Designing a helical minibinder against a Serratia plymuthica virulence factor

A binder for this site has to cover exposed aromatic and aliphatic side chains while accommodating the charged and polar groups among them. Burying greasy surface generally helps, but taking a charge out of water is costly unless it finds a partner. The target is a virulence factor from Serratia plymuthica, possibly one domain of it, and the site lies on its helices. All structures and binding effects here are model predictions, and none is an experimental measurement.

Target sequence: MQLDYELKKDKRKILYEKGEELIYLYIKWAKYVSMFQTQNIQLLKGDLTESVALKVRSETSENIDHDRVLALIHAYFPEIKVQFDVADKYRSEAVMAYFAFKAGSKSKSDTLDAIHENADLFDREVKVFNEKLSEILKVNN

Starting binder: MTPKEEAKEANEELEELEEKIFKPGFLENISPESRESIKKQIKKLRKKMEKLRKLGLIDIAYIEYLDFLAKRVS

A model of the two together, with the target as the first chain:
């Protein structure tokens, strides 16, 4: 009984530590994704060159650990994987719209609309993810 | 060569590759041998960019772009 209580307390402490790490890394990733899509809009408008965009992306991505975010979800918070996948799908759809534009299969106007719509959905889903993870940490307290 | 210089070189390789692929009429008139060569170039660049991605120097979107290009060349 006393040992069981202490083991449960230790497990809760580990989950809080991993949950706080996950929130921190996820928010950084989300901000980077938003910057990436803003740059794609700037590239479409001719306000940015591909060379400059890549330099900025490379410099800022050094602090982004997408693989660690996935590892934390898989190891400690598998129940939130769906919310991560939905957000990541919106990121990917916005990126794919830009690829289609570069390939000549999507107009500039349709590409801008697709990027804006998916970026808004991404931002909404980021809030959902953060709210759900916070609730998971409170419930398991 | 530093990892940052490798990332710049990889991006230049990507730019050269996409200029070729998106040249009007190129994919419609390419021989099977040249098509296979381009597929191999994409695969080789993808391996290079995956290494750089793990170092935080290339975003996952560029891996997705190479996969998009490979599908288009197919």
């Amino acid at each position: 009984m006393q040992l069981d209580y202490e083991l449960k307390k230790d497990k809760r402490k580990i989950l809080y530590e991993k949950g706080e790490e996950l929130i921190y890394l996820y928010i950084k990733w989300a901000k980077y994704v938003s910057m990436f899509q803003t740059q794609n809009i700037q590239l479409l408008k001719g306000d940015l060159t591909e060379s400059v965009a890549l330099k900025v992306r490379s410099e800022t991505s050094e602090n982004i650990d997408h693989d660690r975010v996935l590892a934390l979800i898989h190891a400690y918070f598998p129940e939130i994987k769906v919310q991560f996948d939905v957000a990541d799908k919106y990121r990917s759809e916005a990126v794919m719209a830009y690829f289609a534009f570069k390939a000549g299969s999507k107009s500039k106007s349709d590409t801008l609309d697709a990027i804006h719509e998916n970026a808004d959905l991404f931002d909404r889903e980021v809030k959902v993810f953060n709210e759900k993870l916070s609730e998971i940490l409170k419930v398991n307290n | 060569m530093t990892p940052k210089e490798e990332a710049k070189e990889a991006n230049e390789e990507l730019e050269e590759l996409e200029e070729k692929i998106f040249k009007p009429g190129f994919l419609e008139n390419i021989s099977p041998e040249s098509r296979e060569s381009i597929k191999k170039q994409i695969k080789k660049l993808r391996k290079k960019m995956e290494k750089l991605r793990k170092l935080g120097l290339i975003d996952i979107a560029y891996i997705e772009y190479l996969d998009f290009l490979a599908k288009r060349v197919s």

The binder has three helices and meets the target mainly through helix 1, helix 3 and the loop leading into helix 3. Each variant is compared with the baseline, the best design so far.

Q: What happens with F68Y, in the binder's helix 3?

A: Computed binding stays about the same. Either ring rests against target F99 and A103, so the added hydroxyl seems tolerated. Nearby, binder E64 reaches target M96 and binder R72 hydrogen-bonds to target S105, while binder Y62 stops packing against target R57. The starting design remains the baseline.

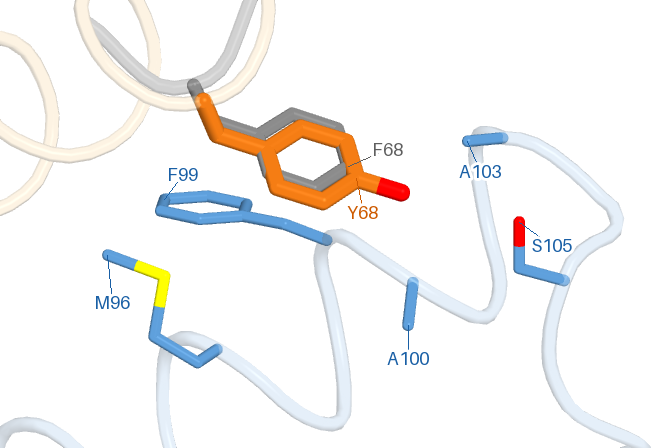
F68Y near target F99 and A103, with the old side chain gray, the new one orange and target residues blue. These views use one predicted model apiece and draw its polar contacts as dashes; the text counts only contacts that most of the models share.

Q: What does R72L do, near the end of helix 3?

A: It leaves computed binding essentially level. Arginine lies against target A103 and hydrogen-bonds to its backbone, whereas leucine makes no lasting contact. Those arginine contacts apparently contribute little, and the mutation is not kept.

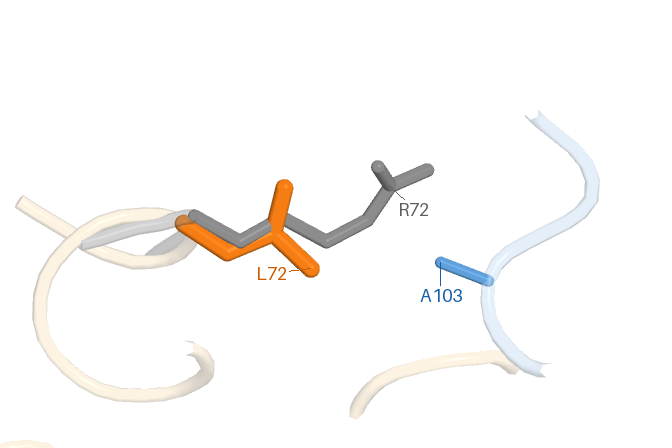
R72L beside target A103.

Q: How does E15Q, in helix 1, fare?

A: Computed binding goes up. Glutamate only grazes target S51, and glutamine only grazes target E50. Removing a negative charge near E50 may relieve repulsion. The gain comes even though binder G56 loses its backbone hydrogen bond to target E62 and binder R72 loses its hold on target A103. E15Q enters the baseline.

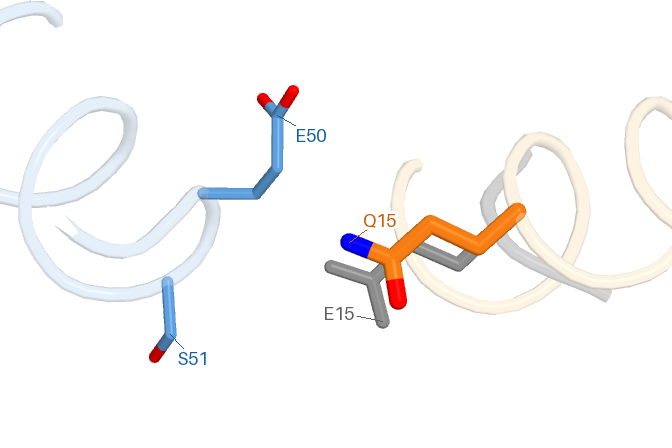
E15Q with target E50 and S51.

Q: What follows from I60S, at the start of helix 3?

A: Computed binding goes down. Isoleucine only brushes target H66 and R91, yet with serine the model cannot place the binder reliably. Such light contacts do not explain the loss, though the larger hydrophobic side chain may support the binder's own structure. I60 stays.

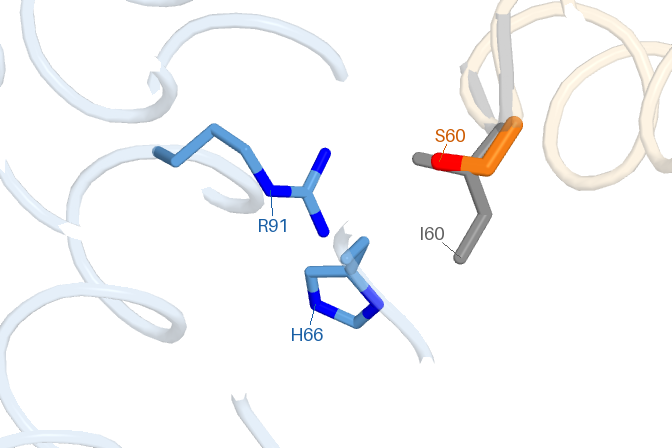
I60S with target H66 and R91.

Q: What is the effect of F68R in helix 3?

A: Here computed binding goes down. Arginine lies against target M96 and gives up the ring's contacts with target F99 and A103. Binder E64 also shifts its packing from F99 to M96. Since tyrosine is tolerated, this patch seems to suit an aromatic ring better than a flexible, charged chain. F68 stays.

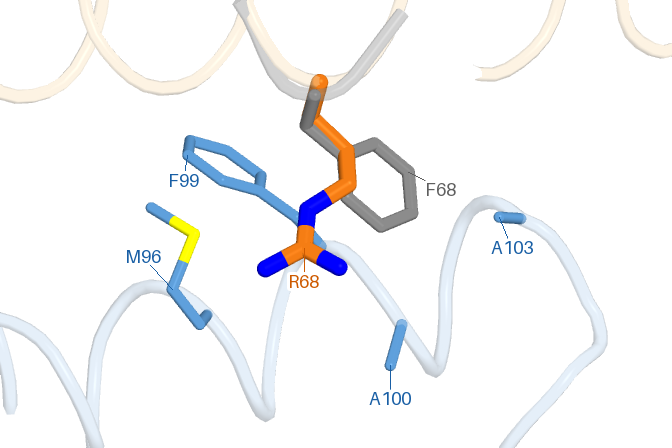
F68R among target M96, F99, A100 and A103.

Q: What happens when helix 1 takes F22Y?

A: Computed binding goes up, and Y22 joins the baseline. Both rings sit against target K102 and A103, so the contacts do not reveal why. Tyrosine may suit a partly exposed spot beside a lysine, keeping the ring's packing while offering a hydroxyl to water.

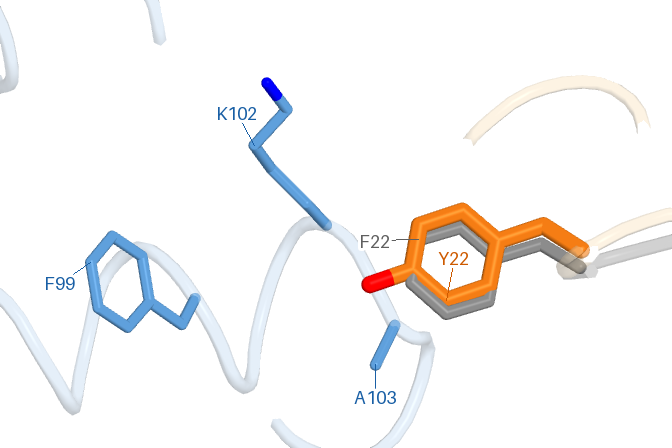
F22Y with target F99, K102 and A103.

Q: What about L27I, in the loop after helix 1?

A: Computed binding hardly moves. Neither side chain stays in touch with the target, and exchanging these similar hydrophobic residues appears harmless. The baseline keeps L27.

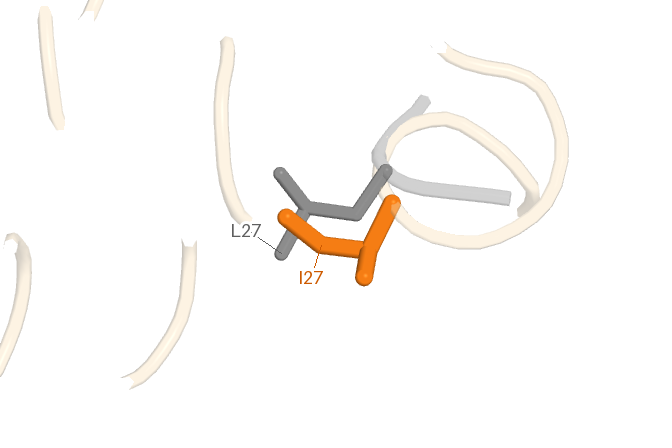
L27I, with no target residue near enough to draw.

Q: How does A61Y, early in helix 3, compare?

A: With this mutation computed binding goes down. Alanine sits against target F36 and V95. Tyrosine keeps those contacts and adds target F99, but its binder neighbor Y62 comes away from F36. The large ring probably crowds a space that fits a methyl group, so an added contact need not mean a better fit. A61 is retained.

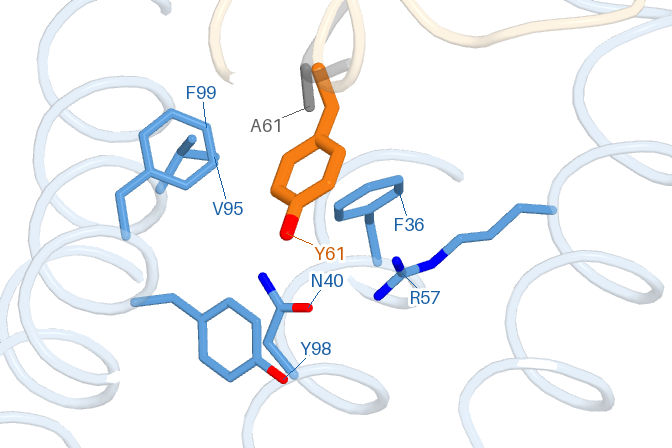
A61Y with target F36, V95, F99 and nearby residues.

Q: What does E18D do in helix 1?

A: Computed binding goes down sharply. Glutamate forms a salt bridge with target K102, and with aspartate the binder's placement becomes uncertain. The charge is unchanged, so the likely problem is a side chain one carbon shorter, perhaps together with aspartate's poorer fit in helices. The variant is dropped.

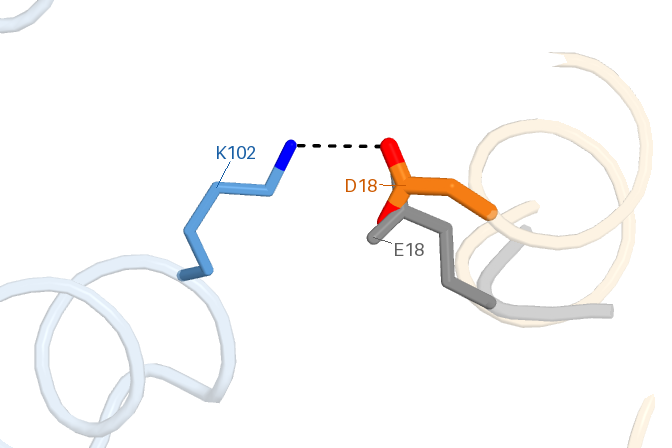
E18D beside target K102.

Q: What comes of Y22L in helix 1?

A: Computed binding goes down, so Y22 stays. Leucine still reaches target A103 but no longer K102. Farther off, binder L57 loses its backbone hydrogen bond to target S58, and binder Y62 leaves target F36. A ring seems better able to span K102 and A103, and of the rings tried, the predictions favor tyrosine.

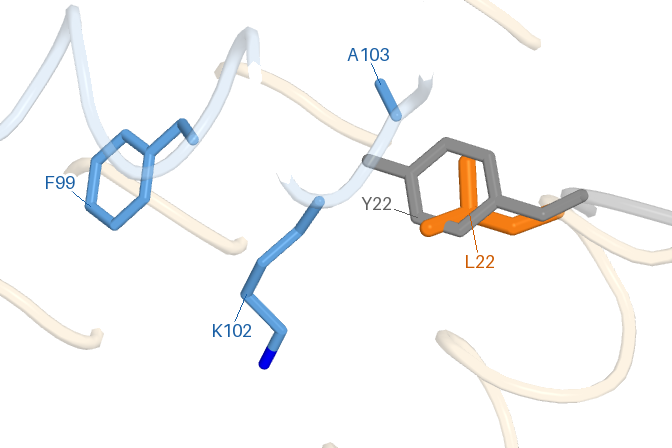
Y22L with target F99, K102 and A103.

Q: How does E18A fare in the same helix?

A: Computed binding goes down by a large margin. Alanine cannot form the salt bridge to target K102, and the model finds no dependable arrangement for the complex. Alanine favors helices, so this result and E18D together suggest that the position needs both negative charge and reach. E18 remains.

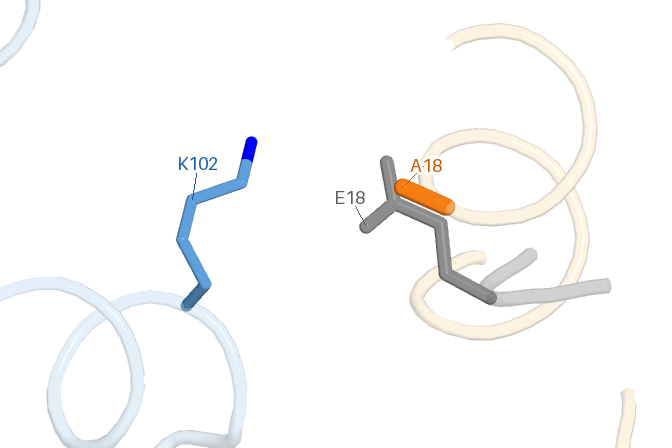
E18A beside target K102.

Q: What is the result of R72F, late in helix 3?

A: Computed binding goes up. In this baseline arginine only skims target A103, whereas phenylalanine settles against it. Leucine made no lasting contact in the starting design, so the broad ring probably supplies a fit that hydrophobicity alone does not. R72F is carried forward.

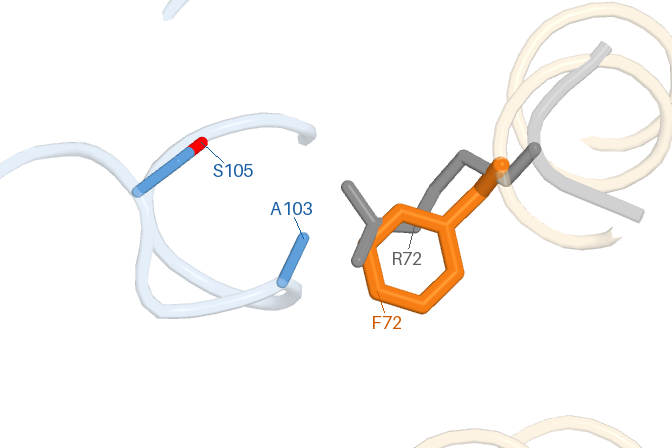
R72F with target A103 and S105.

Q: What happens with S74G, at the binder's C-terminus?

A: There is no real change in computed binding. Neither residue has a persistent target contact, and extra flexibility at the chain's end seems unimportant. S74 is kept.

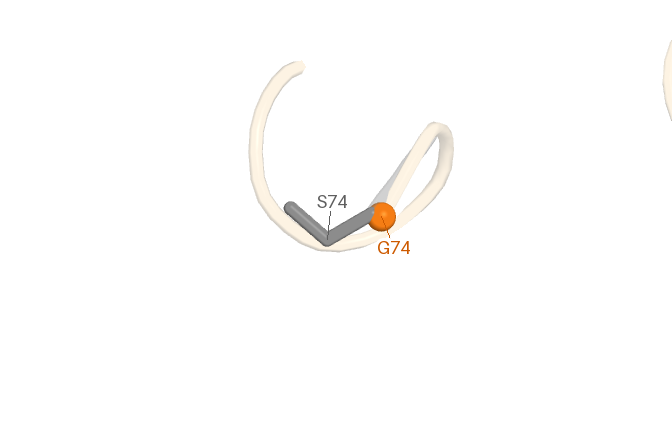
S74G, with no target residue within drawing range.

Q: What does E64P do in helix 3?

A: Computed binding goes down steeply. Glutamate forms a salt bridge with target R91 and lies against target F99, while the proline variant cannot be positioned with confidence. Proline removes the charge and also lacks the backbone NH that a helix uses for hydrogen bonding. Either effect could be responsible, and E64 stays.

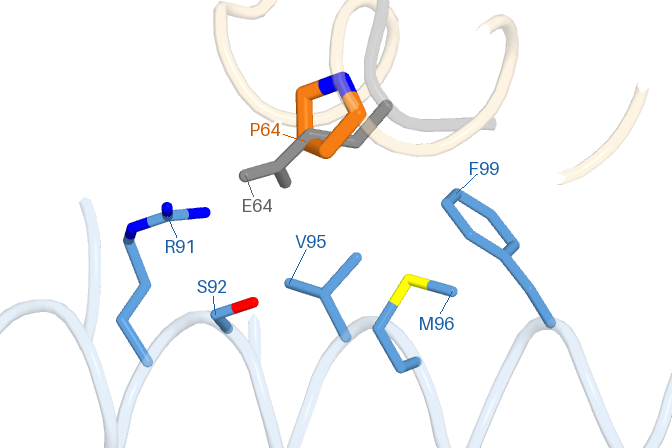
E64P with target R91, F99 and nearby residues.

Q: How does E9K+S34E+R53L fare, with the first mutation in helix 1 and the others in helix 2?

A: Computed binding goes up, and all three enter the baseline. Binder positions 9 and 34 make no steady contact before or after. R53L gives up a salt bridge to target D67 without replacing it, while binder Q15 now rests against target E50. The contacts do not clearly explain the gain, and no single mutation can be credited. The D67 salt bridge is dispensable, at least in this combination.

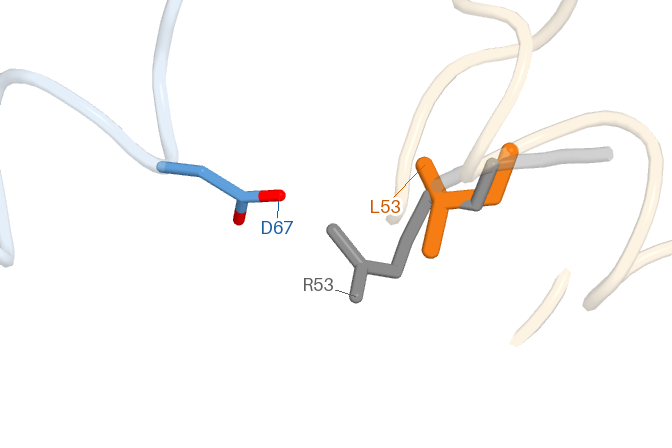
R53L beside target D67.

Q: What follows from N11V in helix 1?

A: Computed binding goes down a long way. Valine touches target L54 just as asparagine does, but binder Y62 loses its packing against target F36 and R57. Valine branches close to the backbone and may disturb the helix or the seating of Y62, which also meets L54. The baseline retains N11.

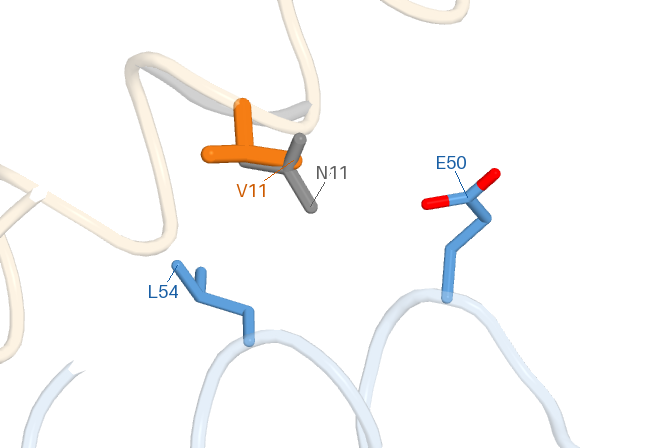
N11V with target E50 and L54.

Q: What is the effect of L57F, in the loop before helix 3?

A: Computed binding is about unchanged. Both residues hydrogen-bond through their backbone to target S58 and lie against target E62. The backbone bond needs no particular side chain, which may explain the tolerance. L57 stays.

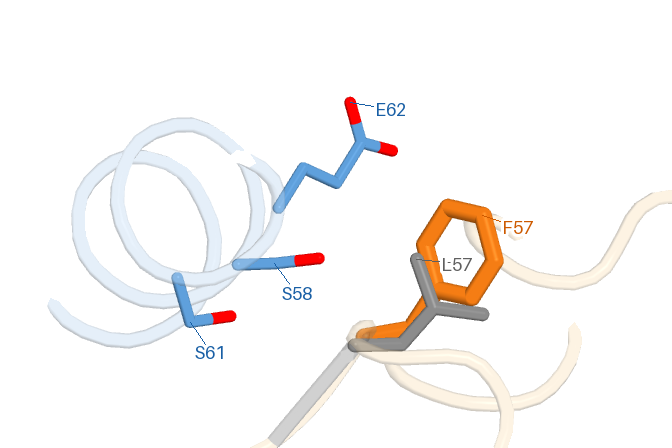
L57F with target S58, S61 and E62.

The best design overall carries E9K+E15Q+F22Y+S34E+R53L+R72F. Its computed binding is far above that of the starting design, and its interface is predicted with confidence.

Final binder: MTPKEEAKKANEELQELEEKIYKPGFLENISPEERESIKKQIKKLRKKMEKLLKLGLIDIAYIEYLDFLAKFVS

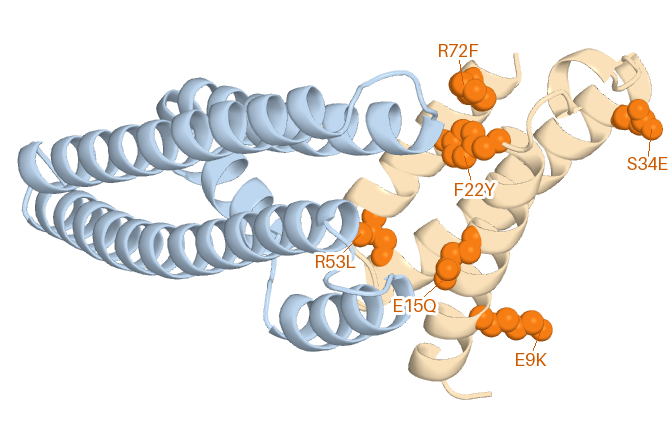
The final complex, with the target pale blue, the binder pale orange and side chains that differ from the start as orange spheres.

Against this target, the predictions favor aromatic rings over the patch formed by its F99, K102 and A103: tyrosine at binder position 22, phenylalanine or tyrosine at 68, and phenylalanine at 72. They favor glutamate at binder position 18 to reach target K102, and neutral glutamine at 15 beside target E50. Binder A61 is best left small against target F36, with N11 against target L54 and E64 paired with target R91. Binder I60 is worth keeping despite its light contact.

Other modelled contacts involve residues that were never mutated, so their individual worth is untested. Binder Y62 lies against target F36, L54 and R57, and computed binding goes down in each variant seen to lose its F36 contact. Binder Y65 covers target F99 and K102, binder D59 hydrogen-bonds to target Y32, and binder K4 pairs with target E62. The backbone of binder G56 hydrogen-bonds to target S61 and E62, next to position 57, which accepts leucine or phenylalanine.

The predictions argue most strongly against shortening or removing the acid at binder position 18, placing proline at 64, or placing valine at 11. They also disfavor leucine at 22, serine at 60, a bulky ring at 61 and arginine at 68.